Client: The target is a VRR-NUC domain-containing protein from Hyphomicrobiales. Where is its site for this nanobody?

Target sequence: MTRRQSESAIQIAVAEFLKLSLPDSVKAFHVPNGGRRDARTGARLKREGVKAGAPDWVLLRQGGACGLIELKTESGNLSGVQREWRDWCGENGVPYAVCRSVGDVQSVLVDWNIPLKGGRVSA

Starting nanobody: QLQLVESGGGLVQAGGSLRLSCTASGSTISMGWFRQGPGKEREFVAVIFLKVGLPYYVDSVKGRFTISRDNAKNTLYLQMNSLKSEDTAVYYCAALKEGDDDYEIYWGKGTRVTVSS

This is the structural model for those sequences.
């Protein structure tokens, strides 16, 4: 039986890929706003400013520019609130992409003109 | 101080094949191949993740390149088939190792691949 790739596995792979690939001039971090929560925890996090549907990854570049990446499994679809985030980003000029693999993320970095880490392997 | 040593580069005719190797001096979390062509920025080629075990490839090499790993030898391979002139580049091995606070990245010195028409 072939092992299915979960969203968590994709998140880990993307985190490792971004660590390998991004130069020091680009910061990237995961927004851990997914997962199952009981109602009390969800209400507290909402009061603390957690936003439904916020994209999984924030990339920050020199000059204050940013890009947002939503990760989905092969079969996953955007939720209503995730579509609202996508549409708002499009209307306001905030780079936004849906990625389903490390390959998709690599393509997005190219589209956004984010260079890969330049290698100095020896002095 | 993880060390990565690449080998297997060389001159090959278009349509030919090469196999690159990269041996790590210790354990790693993930390993991958990147390349830098003449006058170009370094680009991702392929990666294999230890926990997931699945490879990922840049679209331009899918179906032509195969990444694999021999855990017992701490060695990463890249089988490159149906080589094209645009595959000409220095190929770099990269590896992640878990550090105290964050992942640590290690790079090899590279191995040159030249594809002649």
């Amino acid at each position: 039986m072939t092992r299915r790739q979960s969203e968590s596995a994709i998140q880990i792979a993307v985190a490792e890929f971004l660590k390998l690939s991004l130069p020091d001039s680009v910061k990237a971090f995961h927004v851990p706003n997914g997962g199952r929560r009981d109602a009390r925890t969800g209400a507290r996090l909402k009061r603390e400013g957690v936003k439904a549907g916020a994209p999984d990854w924030v990339l920050l570049r020199q000059g204050g520019a940013c890009g947002l990446i939503e990760l989905k499994t092969e079969s996953g679809n955007l939720s209503g609130v995730q579509r609202e985030w996508r549409d708002w980003c499009g209307e306001n000029g905030v780079p936004y992409a849906v990625c389903r693999s490390v390959g998709d993320v690599q393509s997005v970095l190219v589209d956004w003109n984010i260079p890969l880490k330049g290698g100095r392997v020896s002095a | 101080q993880l060390q990565l040593v690449e080998s297997g580069g060389g001159l090959v005719q278009a349509g030919g094949s090469l196999r690159l190797s990269c041996t790590a001096s210790g354990s790693t979390i993930s390993m991958g191949w990147f390349r830098q062509g003449p006058g170009k920025e370094r680009e991702f080629v392929a990666v294999i993740f230890l926990k997931v075990g699945l490879p990922y490839y840049v679209d331009s090499v899918k179906g032509r390149f195969t990444i694999s790993r021999d855990n017992a030898k701490n060695t990463l391979y890249l089988q490159m088939n149906s080589l094209k002139s645009e595959d000409t580049a220095v190929y770099y091995c990269a590896a992640l190792k878990e550090g105290d606070d964050d992942y640590e990245i290690y790079w090899g010195k590279g191995t040159r691949v030249t594809v002649s028409s």

Consultant: The site spans two helical stretches of the target, A13 to S21 and V102 to Q106, and the loop from P115 to S122. Every structure here is computed, and every binding outcome is inferred from those models rather than measured. Numbering runs sequentially along each chain, with no antibody scheme.

Client: The first binder swap is I105V. The starting design has no reliable pose, so I105 has no assigned contacts. What happens?

Consultant: Predicted affinity rises. A pose emerges with V105 against target K19 and L20, perhaps because the shorter side chain fits more easily. This mutant becomes the parent sequence.

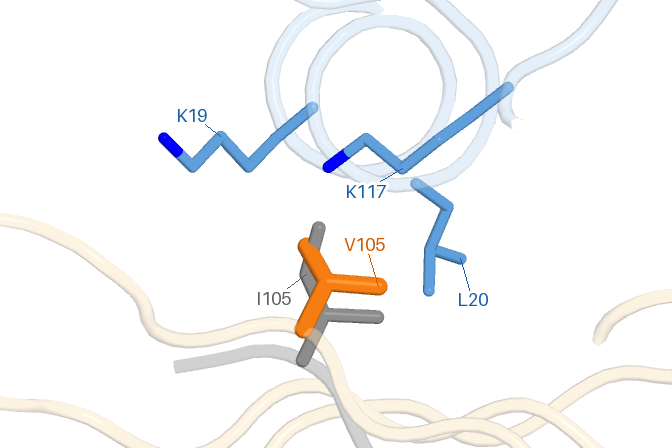
I105V is shown with target K19, L20 and K117, with the old side chain gray, the new one orange and target residues blue. In every panel, a dashed line is a polar contact in that particular model; some don't hold up in repeat predictions, and the text doesn't count them.

Client: What about S30A? The serine hydrogen-bonds to target E16.

Consultant: That is predicted to weaken binding greatly. No dependable pose remains, which suggests that the hydroxyl helps anchor the nanobody to the glutamate.

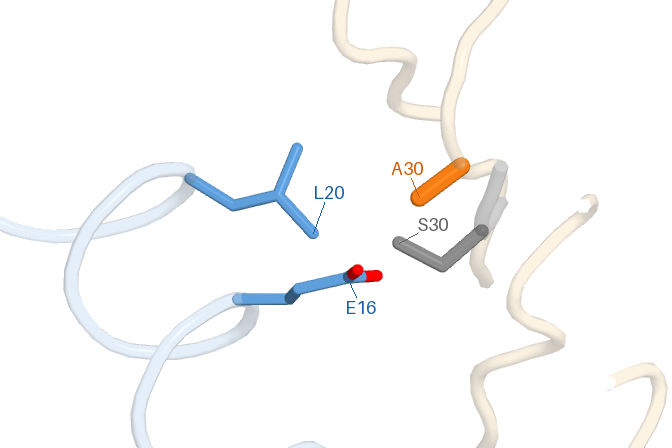
S30A is shown with target E16 and L20.

Client: And F49L/V52I? F49 rests on target A13, E16 and V102, while V52 grazes Q5 and A9.

Consultant: Predicted affinity rises sharply, and both swaps enter the parent sequence. The pose shifts: L49 adds target F17 to the old contacts, and I52 settles against Q5 and A13. Binder E41 gains a salt bridge to target K117, though binder F44 leaves Q106. Leucine may nestle better between the helices, but neither swap can be credited alone.

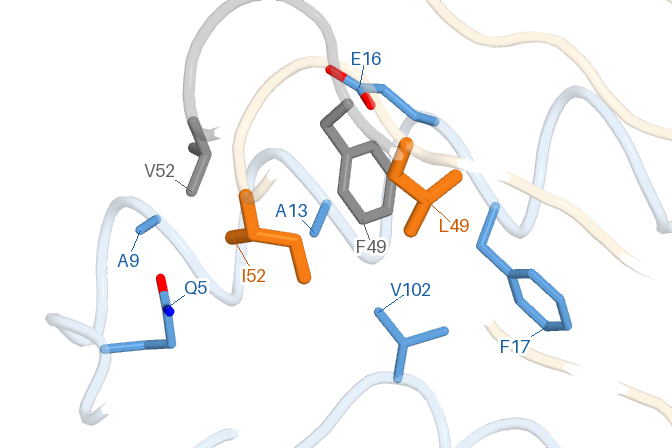
F49L/V52I is shown with target Q5, A9, A13, E16, F17 and V102.

Client: How does S30A fare in this background, where serine both hydrogen-bonds to and leans on target E16?

Consultant: It is expected to reduce affinity. Alanine still touches E16 but cannot make that hydrogen bond, and the backbone bond from binder L50 to E16 also goes. Packing alone seems insufficient.

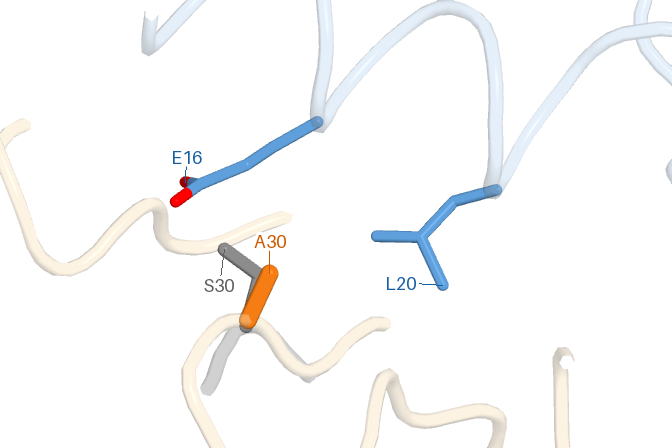
S30A appears beside target E16 and L20.

Client: What of L96N/V105W? L96 lies against target E16, K19 and L20, and V105 against K19.

Consultant: The pair is computed to be highly unfavorable, leaving no credible pose. Lost hydrophobic packing at 96, crowding at 105, or both could be responsible.

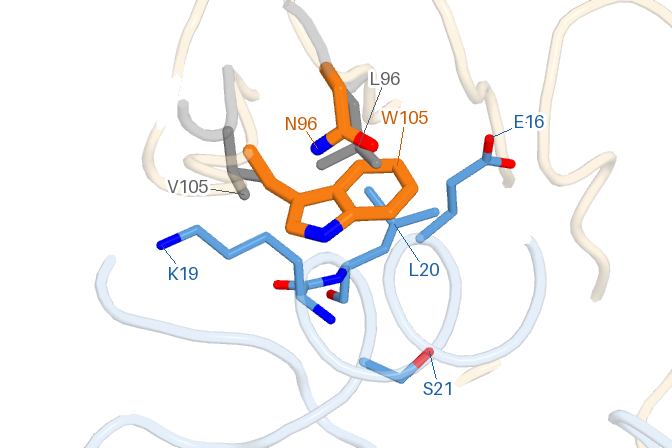
L96N/V105W is laid onto the earlier pose, near target E16, K19, L20 and S21.

Client: L49 touches target A13, E16, F17 and V102. What does L49Y do?

Consultant: Predicted affinity falls steeply, and the binder's placement becomes uncertain. A rigid ring with a polar tip probably suits this largely nonpolar patch poorly.

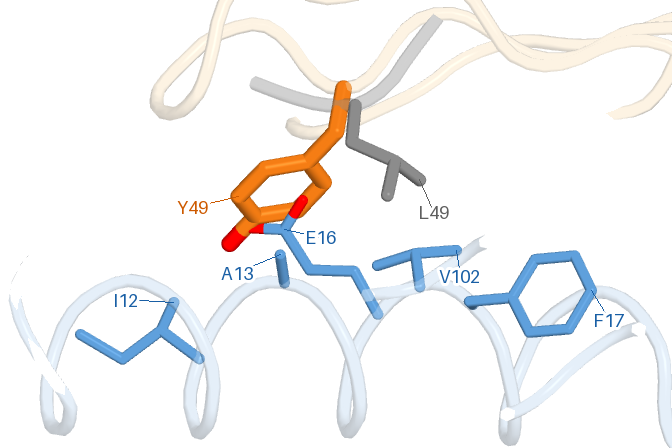
L49Y is overlaid on the earlier pose, with target I12, A13, E16, F17 and V102.

Client: And M31W/L49M, changing that same leucine and a methionine that only brushes target L20?

Consultant: This mutant is expected to be a far weaker binder, with no reliable pose. Tryptophan may be too bulky, or methionine too flexible, but their effects cannot be separated.

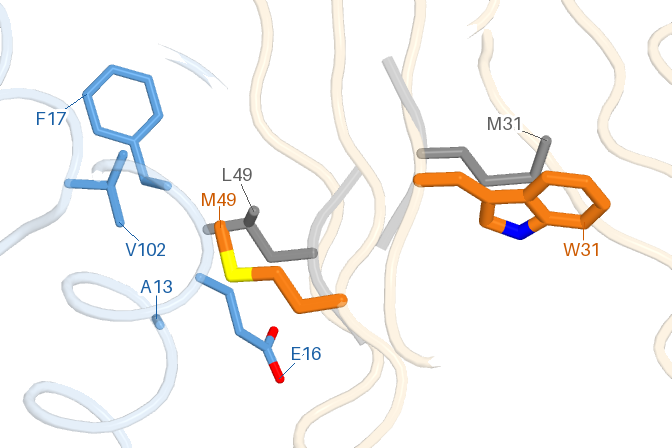
M31W/L49M is shown with target A13, E16, F17 and V102.

Client: How about L50W/D102E? L50 has a backbone hydrogen bond to target E16, and D102 a salt bridge to target K19.

Consultant: Together they are predicted to weaken binding. Both interactions survive, yet binder E41 loses its bridge to target K117, and binder R42 its bonds to the K117 and G119 backbone. A looser hold on that loop may be the cost.

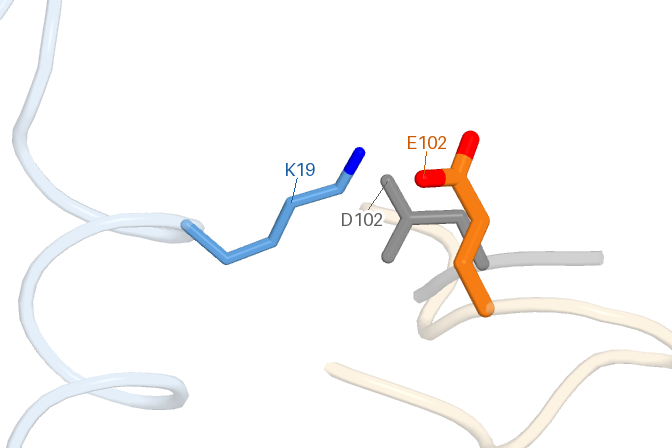
D102E is shown with target K19.

Client: I52 sits against target Q5 and A13. Does I52T matter?

Consultant: Predicted affinity is about level, so the parent sequence stays. Threonine only skims target Q5, A9 and A13, while binder W107 gains a bond to the backbone of target R120. Close packing at 52 looks dispensable here.

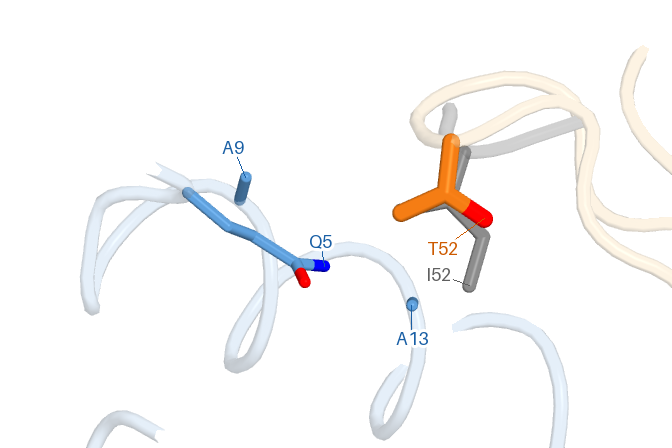
I52T is shown with target Q5, A9 and A13.

Client: What about L50I, where leucine's backbone bonds to target E16?

Consultant: It is computed to be strongly unfavorable. That bond disappears, as does packing from binder K51 to target A9 and binder I52 to Q5. Isoleucine branches right beside the backbone and may distort this loop.

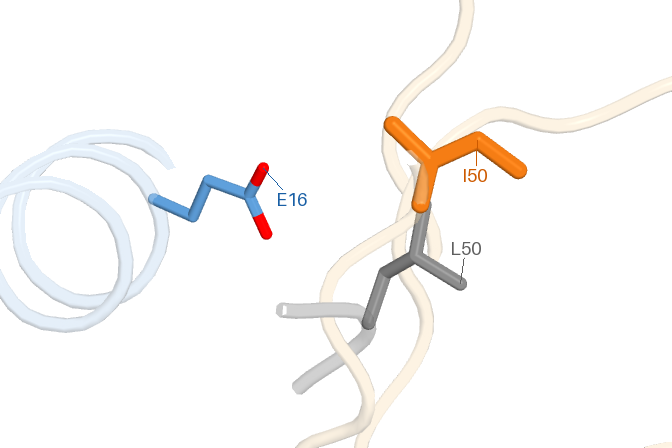
L50I is shown with target E16.

Client: And L96Q, replacing the leucine that meets target E16, K19 and L20?

Consultant: Predicted affinity falls dramatically, with no convincing pose left. Since this is a single swap, it points to a need for leucine's nonpolar surface or shape.

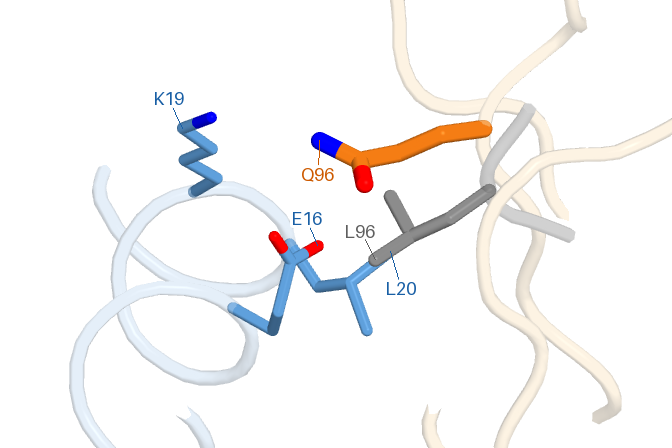
L96Q is shown with target E16, K19 and L20.

Client: What does S30A/I52V give? S30 bonds to target E16, and I52 contacts target Q5 and A13.

Consultant: It is expected to reduce affinity greatly. A30 keeps only packing, V52 has no lasting contact, and binder L50 and K51 lose their hold on target E16, A9 and I12. The missing hydroxyl probably contributes, as it does alone, and valine may compound it.

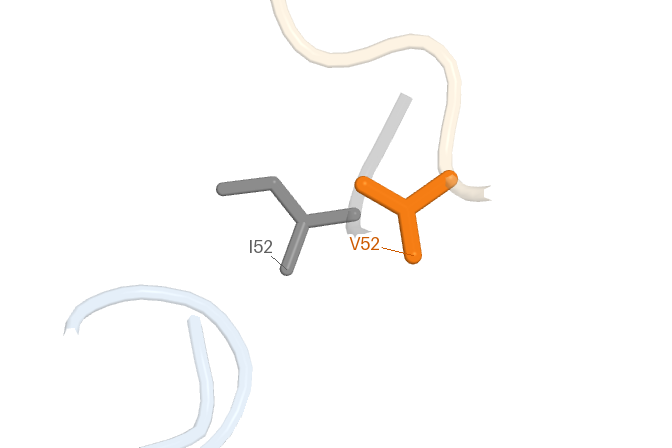
I52V is shown with the old binder laid onto the new pose and no target residue near enough to draw.

Client: K51 lies along target A9 and I12. How does K51W fare?

Consultant: Binding is predicted to be essentially unchanged, and lysine stays. Tryptophan covers the same two residues, suggesting that either a ring or lysine's hydrocarbon stem will serve.

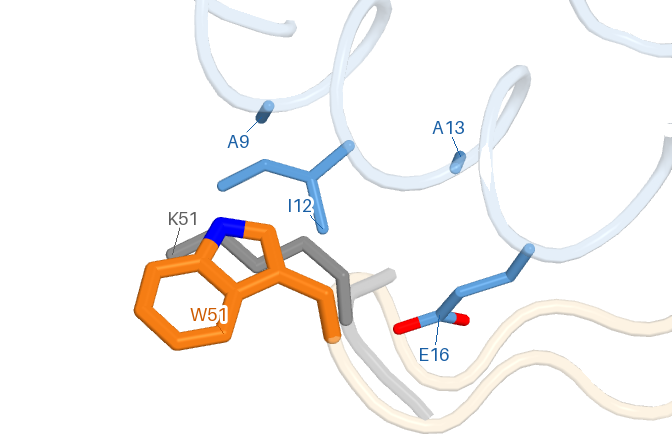
K51W is shown with target A9, I12, A13 and E16.

Client: And L50N, at the leucine whose backbone bonds to target E16?

Consultant: That is expected to enhance affinity, and it joins the parent sequence. The backbone bond persists, while binder I52 loses its packing against target Q5. The contacts do not explain the gain.

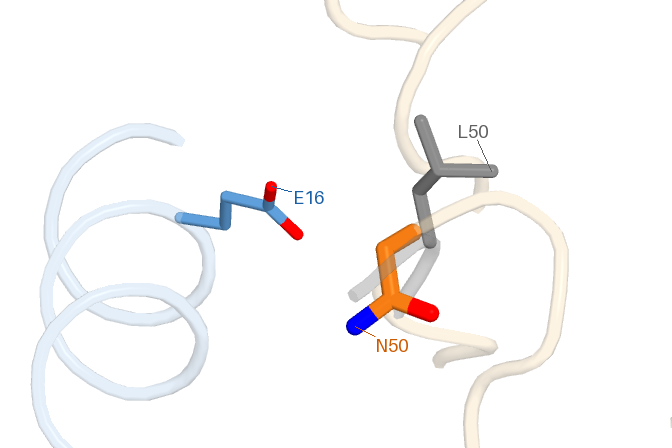
L50N is shown with target E16.

Client: What about I29Q/N50F? I29 now just grazes target E16, and N50 holds that backbone bond.

Consultant: The pair is predicted to weaken binding severely. Both new residues merely brush E16, and binder R42 loses its bond to target K117, although binder Y103 gains one to E16. Losing the backbone bond at 50 may matter, as with L50I.

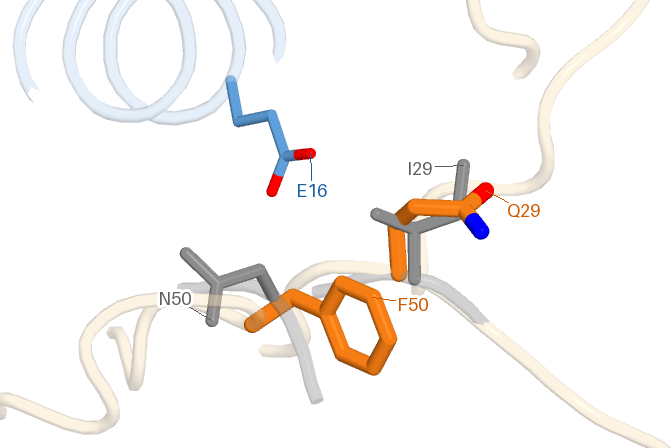
I29Q/N50F is shown with target E16.

Client: How does L49V/Y56L do? L49 meets target A13, E16, F17 and V102, and Y56 covers V102 and G103.

Consultant: It is computed to be roughly neutral and is not carried forward. V49 keeps only target A13 and F17, while L56 reaches F17 as well as V102 and G103. One swap may offset the other.

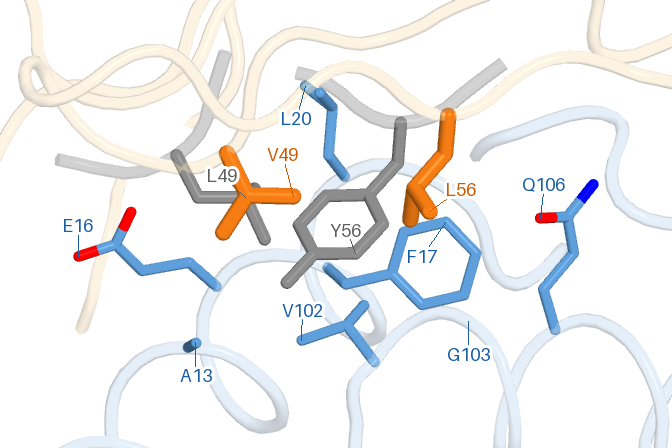
L49V/Y56L is shown with target A13, E16, F17, L20, V102, G103 and Q106.

Client: Y103 rests on target E16 and K19, with a backbone bond to K19. What follows from Y103D?

Consultant: Predicted affinity falls. D103 forms a salt bridge to K19, but binder D102 loses its own. The bridge apparently just moves, while the ring's packing is lost.

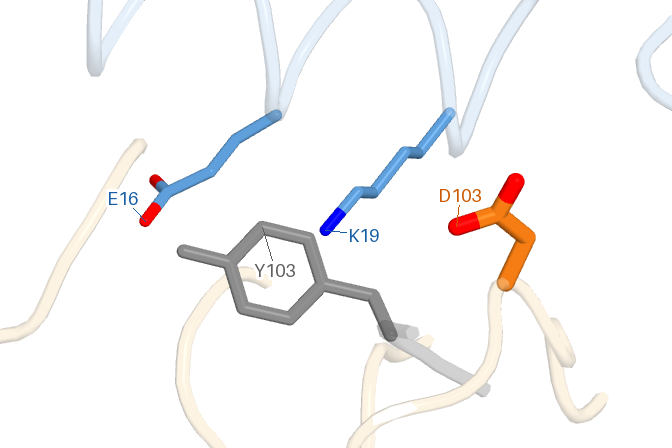
Y103D is shown with target E16 and K19.

Client: And N50V/Y103Q, changing that tyrosine and the asparagine whose backbone bonds to target E16?

Consultant: This mutant is expected to be a much weaker binder. It has no trustworthy pose. Valine branches like isoleucine and glutamine lacks the ring, so either could contribute.

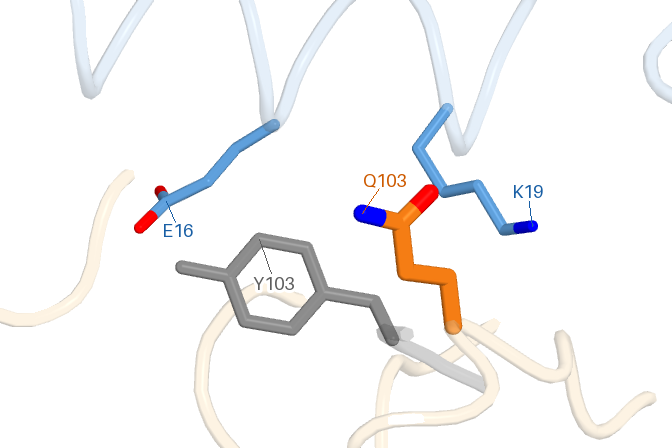
Y103Q is laid onto the earlier pose, beside target E16 and K19.

Client: What of N50Y/A95K? N50 has its backbone bond to target E16, and A95 scarcely reaches target L20.

Consultant: The combination is computed to be unfavorable. Y50 keeps the bond and K95 still only skims L20, so the contacts offer no clear reason.

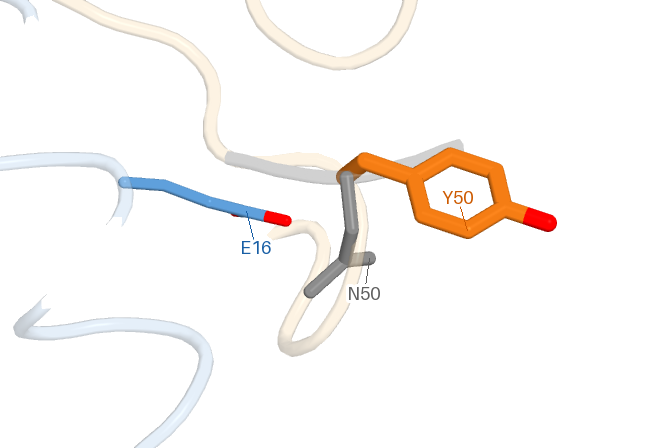
N50Y is shown with target E16.

Client: Which design comes out best overall?

Consultant: The one carrying F49L/L50N/V52I/I105V. It is expected to be a far stronger binder than the start, though its modelled interface is only moderately confident.

Final sequence: QLQLVESGGGLVQAGGSLRLSCTASGSTISMGWFRQGPGKEREFVAVILNKIGLPYYVDSVKGRFTISRDNAKNTLYLQMNSLKSEDTAVYYCAALKEGDDDYEVYWGKGTRVTVSS

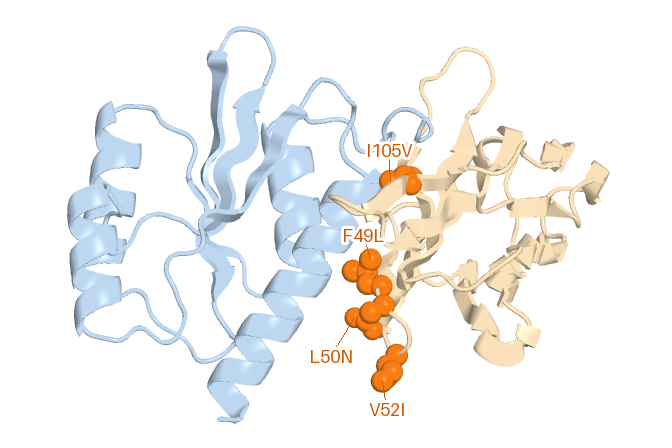
The final complex shows the target in pale blue, the binder in pale orange and side chains differing from the start as orange spheres.

Client: So what does this target want from a binder?

Consultant: The predictions favor a compact hydrophobic center with polar anchors around it. Leucines at binder 49 and 96 cover target A13, F17, L20 and V102, with binder F44 and V47 also against F17. Valine at 105 and tyrosine at 103 lie along target K19, which pairs with binder D102. Target E16 takes hydrogen bonds from serine at 30 and the backbone at 50, where asparagine does best among the residues tried. Binder E41, R42, F44 and W107 hold the target loop, though none is swapped to test its role. Positions 51 and 52 allow some variation.

The predictions disfavor removing the hydroxyl at 30, a polar amide at 96, tyrosine at 49, branching next to the backbone at 50, and trading the ring at 103 for a second acid beside target K19.